# Mutating a nanobody at its interface with RecX

A tyrosine, set in a loop between helices and flanked by an arginine and an aspartate, marked the site on the regulatory protein RecX from Thermaceae against which this nanobody was modelled. All structures and mutational effects described here came from computation, and none was measured in the laboratory.

Target sequence: MKQENPDGLFLYAVRLLGARAYSEAALRHKLSRRAPPEVVEATLGRLKQRGYLDDHGYAEGYVRLYAGRWGAAKLRRALLSKGVSSETVDRVLAAQMAQQDPVEEALALLARYPSRHRGEKPRAIRFLTNRGYALAHALAAWARYLEQASP

Starting nanobody: QVQLVETGGGLVQPGGSLRLSCTASGFPFSFFGMNWVRQAPGKGLEWLSGISSDGSSTSYADSVKGRFTISRDNAKNTLYLQMNSLQPDDTAVYFCARSSGPFFPPVLGAINYWGQGTQVTVSS

Structure prediction before any mutation:
């Protein structure tokens, strides 16, 4: 079994981070295959100190990637599955909701994908809730969609 | 406390040019790859271009290749996008975005900080 020394593990981690963003939990998993726990934890500490690894930044980037496509419930489940703490996820999602109106996002999805709901309320509500929008927001978006579709 | 602030957006006629700037603070700018990403009205995010931490490597999406040039000045903590031959389809909010490491894979999943964006409108 090959064991990386601290400097080798750090360089490997920087290479991984250059290819894509990682949560701390996901990176710990990758590094644990190459070094014992004390070396892995020291390396994670160095990466955090130098700004390469930051679960808050990871979560913000993730939310930006899916903004306007997924509602808060789906984003929360996805970020938790990546190993980001519930405290961090909830802070990031609260900040997003202060900047973006989920009813407006849901309305835009209804307008962009008419074939997914075909003008039928149950289909529209299911479409939006499956994407993580709260029921109250989905209902409000549908009501506004109908107003824009008169006569 | 990471901040990315885009400037230089505005209204331009088809065929015109704009130069966007992004000033970075709160992190060691020269350690990270940087990107430009845009979002047209009603559309998803589109990665446009990236530049490595030392500026030695660049890449462009096919949609902007030959018209846009990415550059950086590490002494000024500033990222640039020179946009030439602008067309109405280039109308979007343009975001400055930091990669999670020193490179810039052409995938949005490698980005972990975003600016507020600057509006570019191409209209006659």
């Amino acid at each position: 079994m090959k064991q990386e020394n601290p400097d080798g593990l750090f360089l490997y981690a920087v290479r991984l981070l250059g290819a894509r963003a990682y949560s701390e939990a996901a990176l710990r998993h990758k590094l644990s295959r190459r070094a014992p726990p004390e070396v892995v934890e020291a390396t994670l500490g160095r990466l955090k100190q130098r700004g390469y690894l930051d679960d808050h930044g990871y979560a913000e980037g993730y939310v930006r990637l899916y903004a306007g496509r997924w509602g808060a419930a789906k984003l929360r489940r996805a970020l938790l599955s990546k190993g980001v703490s519930s405290e961090t996820v909830d802070r990031v999602l609260a900040a997003q909701m202060a900047q973006q109106d989920p009813v407006e996002e849901a309305l835009a999805l209804l307008a962009r994908y008419p074939s997914r709901h075909r003008g039928e309320k149950p289909r529209a509500i299911r479409f939006l809730t499956n994407r993580g929008y709260a029921l109250a927001h989905a209902l409000a978006a549908w009501a506004r969609y109908l107003e824009q579709a008169s006569p | 406390q990471v901040q990315l602030v885009e400037t230089g957006g505005g209204l331009v006629q088809p065929g015109g040019s704009l130069r966007l700037s992004c000033t970075a603070s709160g992190f060691p700018f020269s350690f990270f790859g940087m990107n430009w990403v845009r979002q047209a009205p009603g559309k998803g995010l589109e990665w446009l271009s990236g530049i490595s931490s030392d500026g030695s490597s660049t890449s462009y999406a096919d949609s902007v290749k030959g018209r846009f040039t990415i550059s950086r000045d590490n002494a000024k903590n500033t990222l640039y996008l020179q946009m030439n031959s602008l067309q109405p389809d280039d109308t979007a909010v343009y975001f400055c975005a930091r990669s999670s490491g020193p490179f810039f894979p052409p995938v949005l999943g490698a980005i972990n900080y975003w600016g507020q964006g600057t509006q570019v409108t191409v209209s006659s």

Residues are numbered sequentially along each chain, not by an antibody scheme, which makes that tyrosine Y52. In the starting model, the binder's CDR1 loop lay against target G51 and Y52. Its CDR3 loop reached across target residues from V14 to A21 and from D54 to L65, and its framework met target R64. Each trial was made on the best design so far, called the parent, and compared with it.

1. F32S removed a CDR1 aromatic ring that rested on target G51 and Y52. The modelled interaction got much stronger, and the mutant became the parent. The serine only grazed target R50 and Y52, but binder P28 now met R50, and binder R98 formed a salt bridge with target D54. Some CDR3 contacts with target G18 to R20 were lost. The smaller side chain probably let neighboring residues settle closer to the Y52 loop.

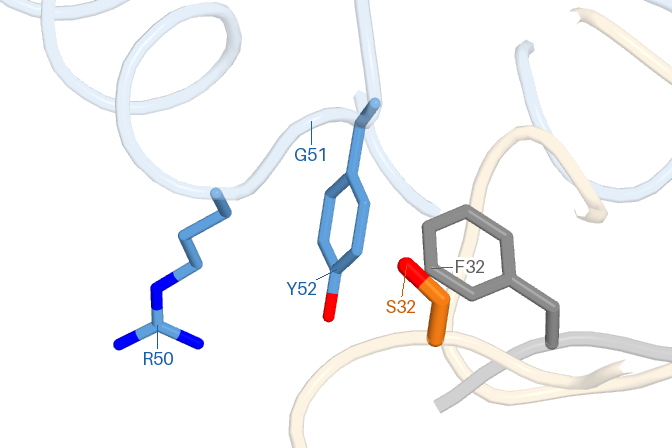
F32S is shown with the old side chain in gray, the new one in orange, and target R50, G51 and Y52 in blue. These views use one predicted model apiece and draw its polar contacts as dashes; the description keeps to bonds found in a majority of the models.

2. F31E put an acid in place of the CDR1 phenylalanine that lay against target R50 and Y52. This was predicted to diminish binding greatly, and it was discarded. E31 made a salt bridge with R50 and kept the backbone hydrogen bond to Y52, but binder S100 lost its hold on target L17 and A21. In this background, the new charge pair apparently could not repay the loss of the ring and the loosening of CDR3.

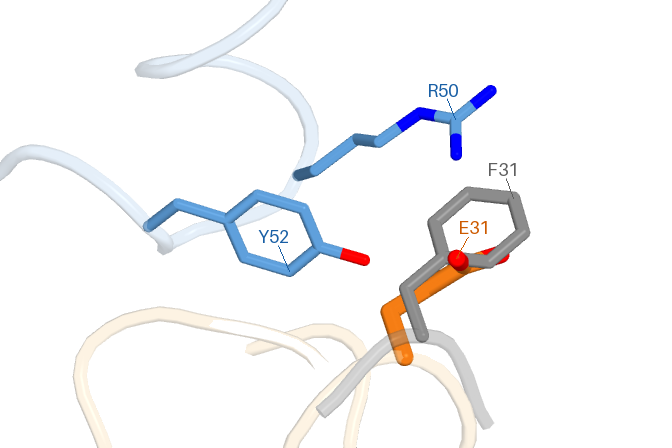
F31E is shown beside target R50 and Y52.

3. P105R replaced a CDR3 proline that just brushed target G18. The modelled interaction strengthened, and the mutation was carried forward. The arginine lay against target A19 without forming a salt bridge, so its longer reach or freer backbone may have mattered more than its charge.

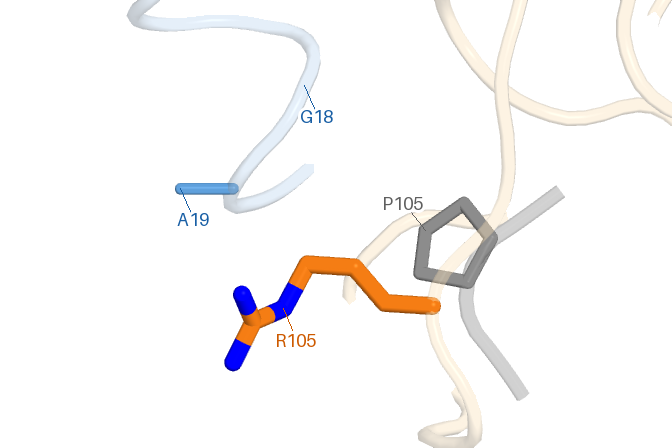
P105R is shown with target G18 and A19.

4. V107N introduced a polar amide at a CDR3 position that had no lasting contact with RecX. Predicted binding was essentially unchanged, and the parent was retained. The asparagine found no partner either. Binder A110 gained contact with target R20 while binder R105 left target A19, shifts that may have offset each other.

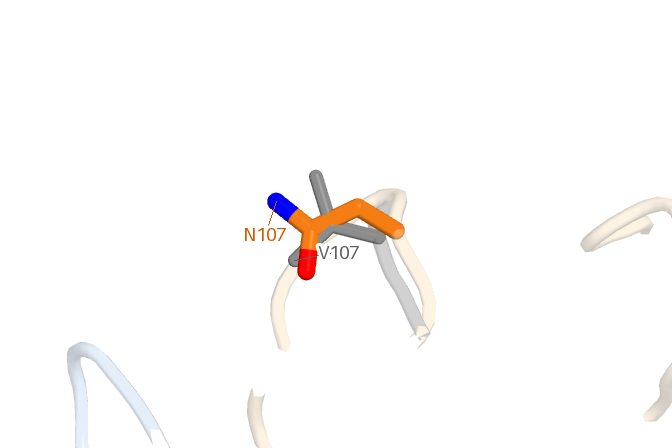
V107N is shown with no target residue near enough to draw.

5. S32F returned phenylalanine to the CDR1 position where serine lightly touched target R50 and Y52. The modelled interaction became far weaker, so the parent kept its serine. The complex could not be placed reliably, leaving no contacts to interpret, although the result agreed with trial 1 in favoring the smaller residue in this setting.

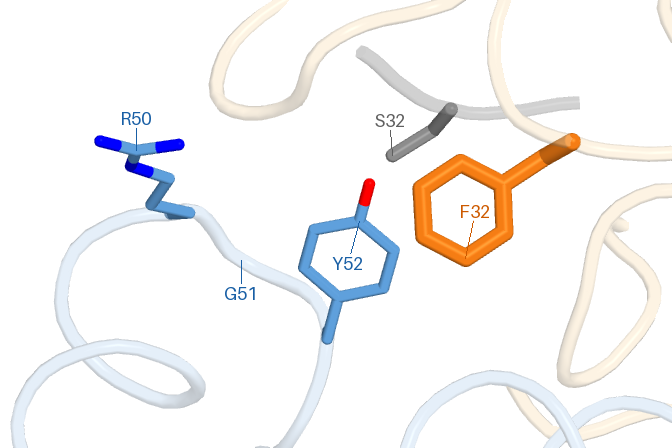
S32F is shown near target R50, G51 and Y52.

6. F31E+S32F+G101A+I111L altered CDR1 and CDR3 together. Binder F31 had rested on target R50 and Y52, with S32 at their edge, while binder G101 and I111 had skimmed target Y52 and A21, respectively. The combination was predicted to boost binding, and it became the parent. E31 formed a salt bridge with target R50, F32 covered target G51 and Y52, and the binder's unchanged F103 settled onto target V14, R15 and G18. The salt bridge from binder R98 to target D54 disappeared. A101 and L111 made only faint contacts, but they may have reshaped CDR3 to present F103. No single mutation could be credited, yet two that had been harmful alone were accommodated together in this new context.

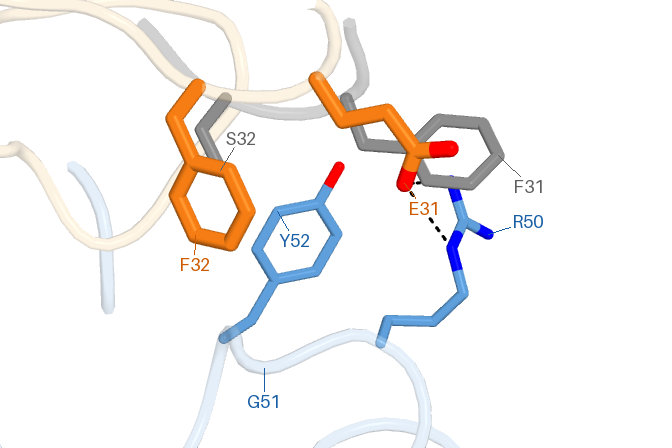
F31E and S32F are shown with target R50, G51 and Y52.

7. P102L+F103I+R105F+V107L rewrote the middle of CDR3. P102 had leaned on target Y52 and F103 on target V14, R15 and G18, while R105 and V107 lay loosely by target A19. Predicted binding fell sharply, and the set was dropped. No dependable arrangement of the complex emerged. Losing both a rigid proline and an aromatic ring was a plausible cause, but the effects could not be separated.

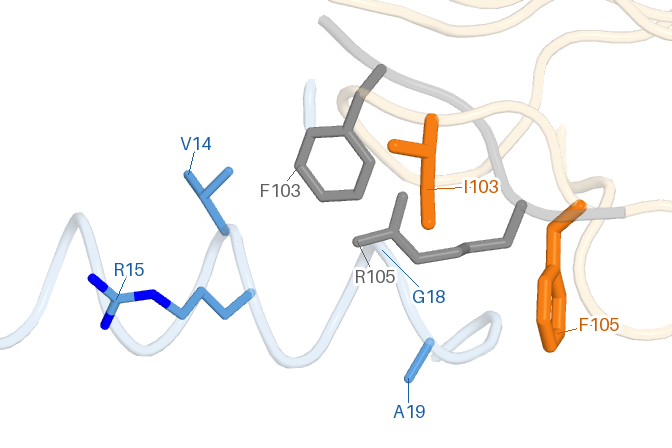
F103I and R105F are shown against target V14, R15, G18 and A19.

8. S100E lengthened and charged a small CDR3 residue that sat against target L17. The modelled interaction got much weaker, and serine stayed. The glutamate made only glancing contact with target G18 and A19, and binder Y113 came away from target E60. A carboxylate is costly to strip of water, and placing one by this nonpolar patch probably pushed the binder out of position.

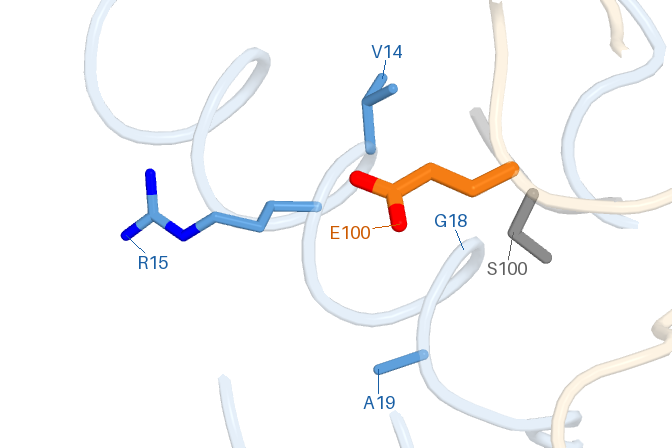
S100E is shown near target V14, R15, G18 and A19, with the old binder superimposed on the new pose.

9. P102I exchanged the CDR3 proline on target Y52 for a branched hydrophobic residue. A large loss of binding was predicted, and the mutation was rejected. Isoleucine scarcely reached Y52, although binder A101 gained contact with target L17. Proline restrains a loop and fits well against aromatic rings, advantages that hydrophobicity alone apparently could not replace.

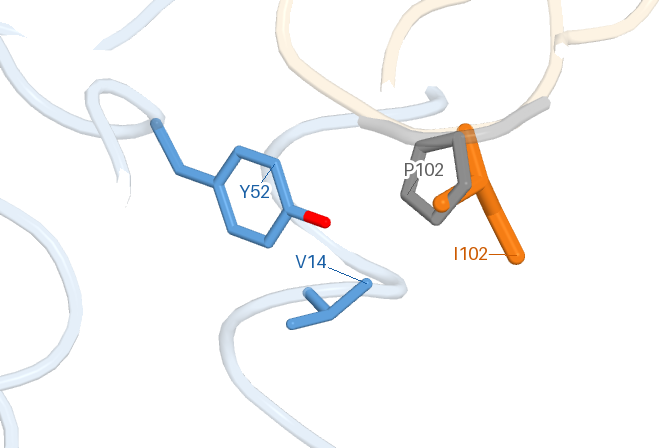
P102I is shown with target V14 and Y52.

10. P28N+P102W+A110E+Y113V combined a CDR1 mutation at the fringe of target R50 with three in CDR3. P102 had contacted target Y52, and A110 target R20. Y113 had stretched along target D54, H56, G57 and E60, hydrogen bonding to D54 and the G57 backbone. The modelled interaction weakened greatly, and the parent stood. There was no trustworthy pose to inspect. Valine could supply neither the reach nor the hydroxyl of tyrosine, but the other mutations may have contributed as well.

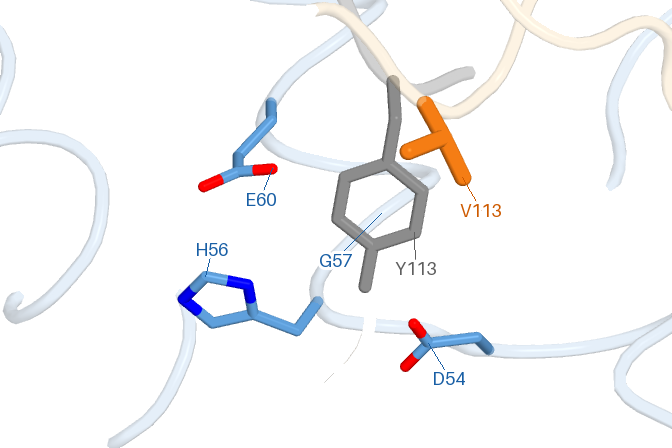
Y113V is shown beside target D54, H56, G57 and E60.

11. N112F placed a ring where a CDR3 asparagine touched target G57 and shared a backbone hydrogen bond with target G61. It was predicted to diminish binding and was not kept. The phenylalanine preserved those contacts and also reached target A21 and Y58, but binder S100 separated from target L17. The added bulk seemingly improved local packing at the expense of the fit elsewhere.

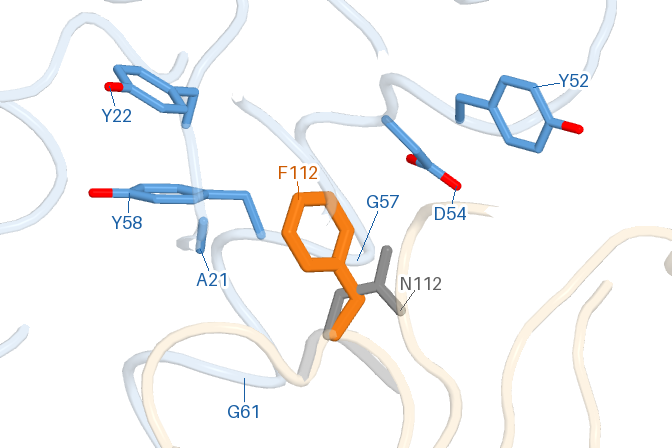
N112F is shown among target residues including A21, G57, Y58 and G61.

12. F32Y+F103L+L111T+Y113R changed three aromatic residues and a leucine that lay just within reach of target G61. F32 had covered target G51 and Y52, F103 the target helix around R15, and Y113 the target stretch from D54 to E60. The modelled interaction was far weaker, and the variant was set aside. Its position on RecX was too uncertain to assign contacts, though the loss of the rings at binder positions 103 and 113 offered a likely explanation.

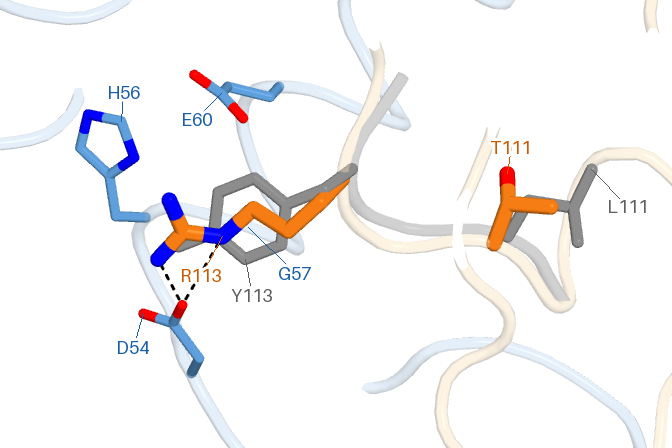
Y113R and L111T are shown with target D54, H56, G57 and E60.

13. S100P+A101L+V107L+N112Y acted along CDR3. S100 had met target L17, and N112 target G57 and G61, while A101 and V107 made only marginal contacts. Predicted binding dropped steeply, leaving the parent in place. Y112 spread over more of RecX and hydrogen bonded to the backbone of target Y22, and L101 reached target L17 and Y52. However, binder E31 lost its bonds to target R50 and Y52, and binder F103 slipped off target V14. As in trial 11, larger side chains appeared to gain contacts by displacing others.

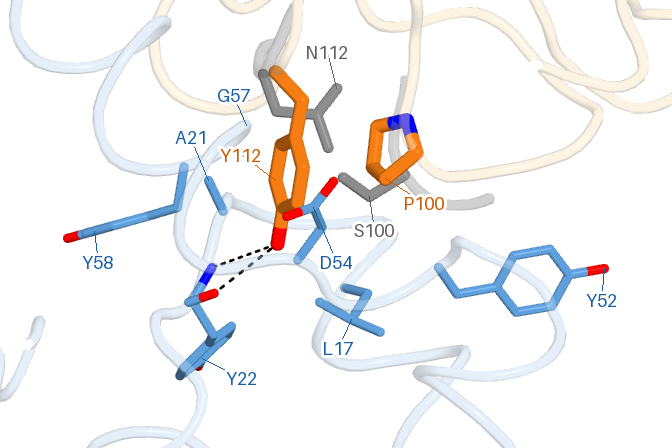
N112Y and S100P are shown among target residues including L17, A21, Y22, D54 and Y58.

14. F103P replaced only the CDR3 ring that lay across target V14, R15 and G18. The modelled interaction got much weaker, so phenylalanine was retained. Proline kept just a trace of contact with G18, and binder E31 lost its backbone hydrogen bond to target Y52. A glycine leaves an open patch on a helix, which the broad aromatic ring probably covered well. Proline may also have distorted the loop.

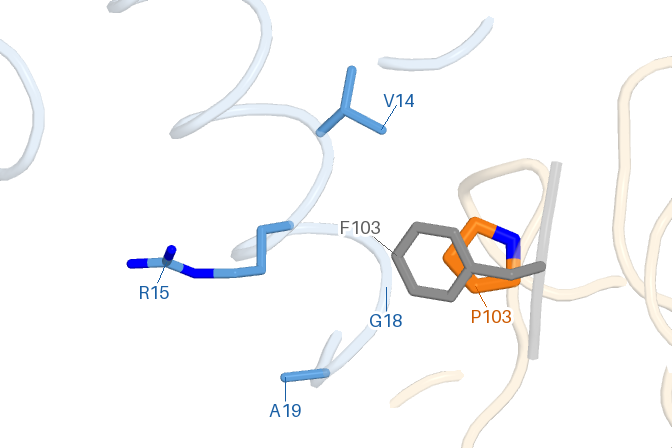
F103P is shown against target V14, R15, G18 and A19.

15. A110N enlarged a CDR3 alanine that nestled against target R20. Binding was predicted to diminish, and the mutation was left out. Asparagine kept that contact and added a hydrogen bond to the backbone of target G18, so the contacts did not explain the decline. The cost of partly burying an amide was one possibility.

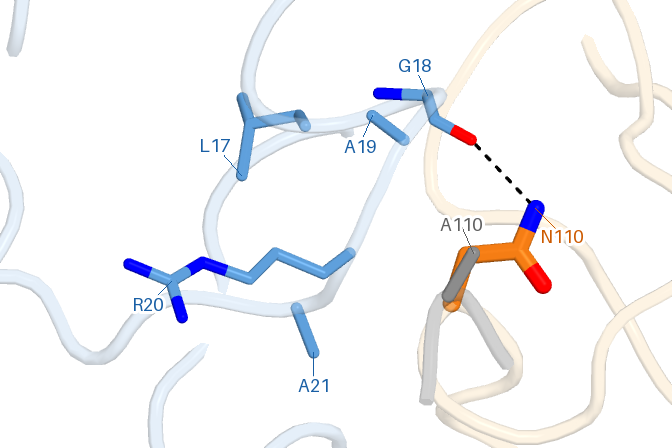
A110N is shown along target L17 to A21.

16. S100F+P102F+A110G+N112Q changed CDR3 residues that rested on target L17, Y52, R20 and G57, respectively. The result was a much weaker modelled interaction, and none was adopted. F100 contacted target L17 and G18, and Q112 behaved like the asparagine, but F102 and G110 hardly engaged RecX. Backbone hydrogen bonds from binder E31 to target Y52 and from binder G109 to target A21 were lost, suggesting that the bulkier, less restrained loop sat differently.

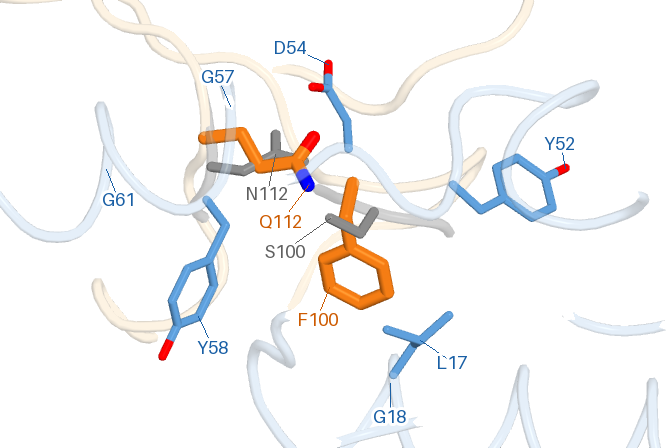
N112Q and S100F are shown among target residues including L17, G18, G57 and G61.

17. S100A took the hydroxyl from the CDR3 serine beside target L17. The modelled interaction stayed about as strong, and the parent was kept. Alanine maintained the L17 contact, and binder A110 picked up target A19. Taken with S100E, this suggested that a small, uncharged side chain mattered more here than the hydroxyl.

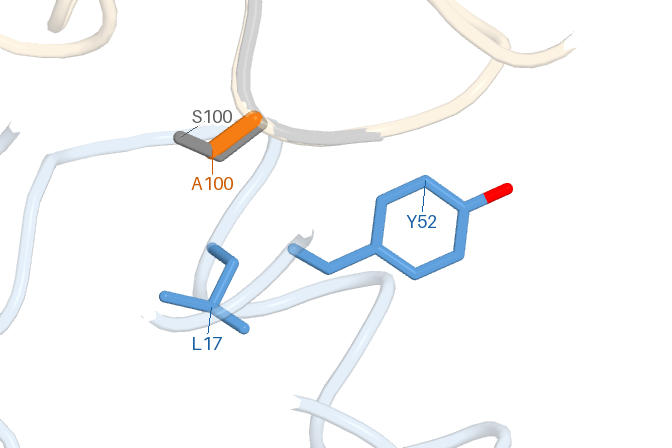
S100A is shown with target L17 and Y52.

The best design overall came from trial 6. It differed from the start by F31E+G101A+P105R+I111L, since position 32 had returned to phenylalanine. Its interface was modelled with confidence, and its predicted binding was much stronger than that of the starting nanobody.

Final nanobody: QVQLVETGGGLVQPGGSLRLSCTASGFPFSEFGMNWVRQAPGKGLEWLSGISSDGSSTSYADSVKGRFTISRDNAKNTLYLQMNSLQPDDTAVYFCARSSAPFFRPVLGALNYWGQGTQVTVSS

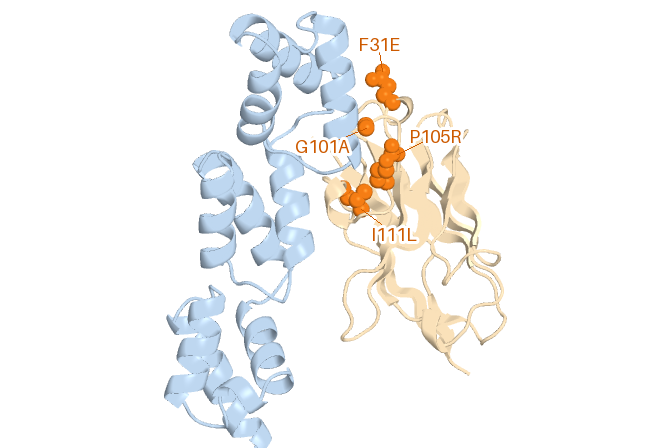
The whole final complex is shown with RecX in pale blue, the nanobody in pale orange, and the side chains that differ from the start as orange spheres.

The predictions favored a binder that held the target's Y52 loop and the neighboring helices at once. At that loop, binder E31 paired with target R50, while binder F32 and P102 lay against Y52. The E31 and F32 pair was favored only alongside A101 and L111; without those, F31 and S32 did better than either single replacement. Binder F103 supplied an aromatic face for target V14, R15 and G18. Binder Y113 supplied a ring and hydrogen bonds around target D54 and G57, although it was never mutated alone. Backbone hydrogen bonds from binder G109 and N112 to target A21 and G61 supported these contacts, as did framework F95 and W114 against target R64.

Within CDR3, the models preferred serine or alanine at 100, proline at 102, phenylalanine at 103, arginine over proline at 105, alanine at 110 and asparagine at 112, while 107 tolerated a polar residue. They argued against an acid at 100, an aromatic ring at 112, and added bulk that gained local contacts while loosening the rest of the interface.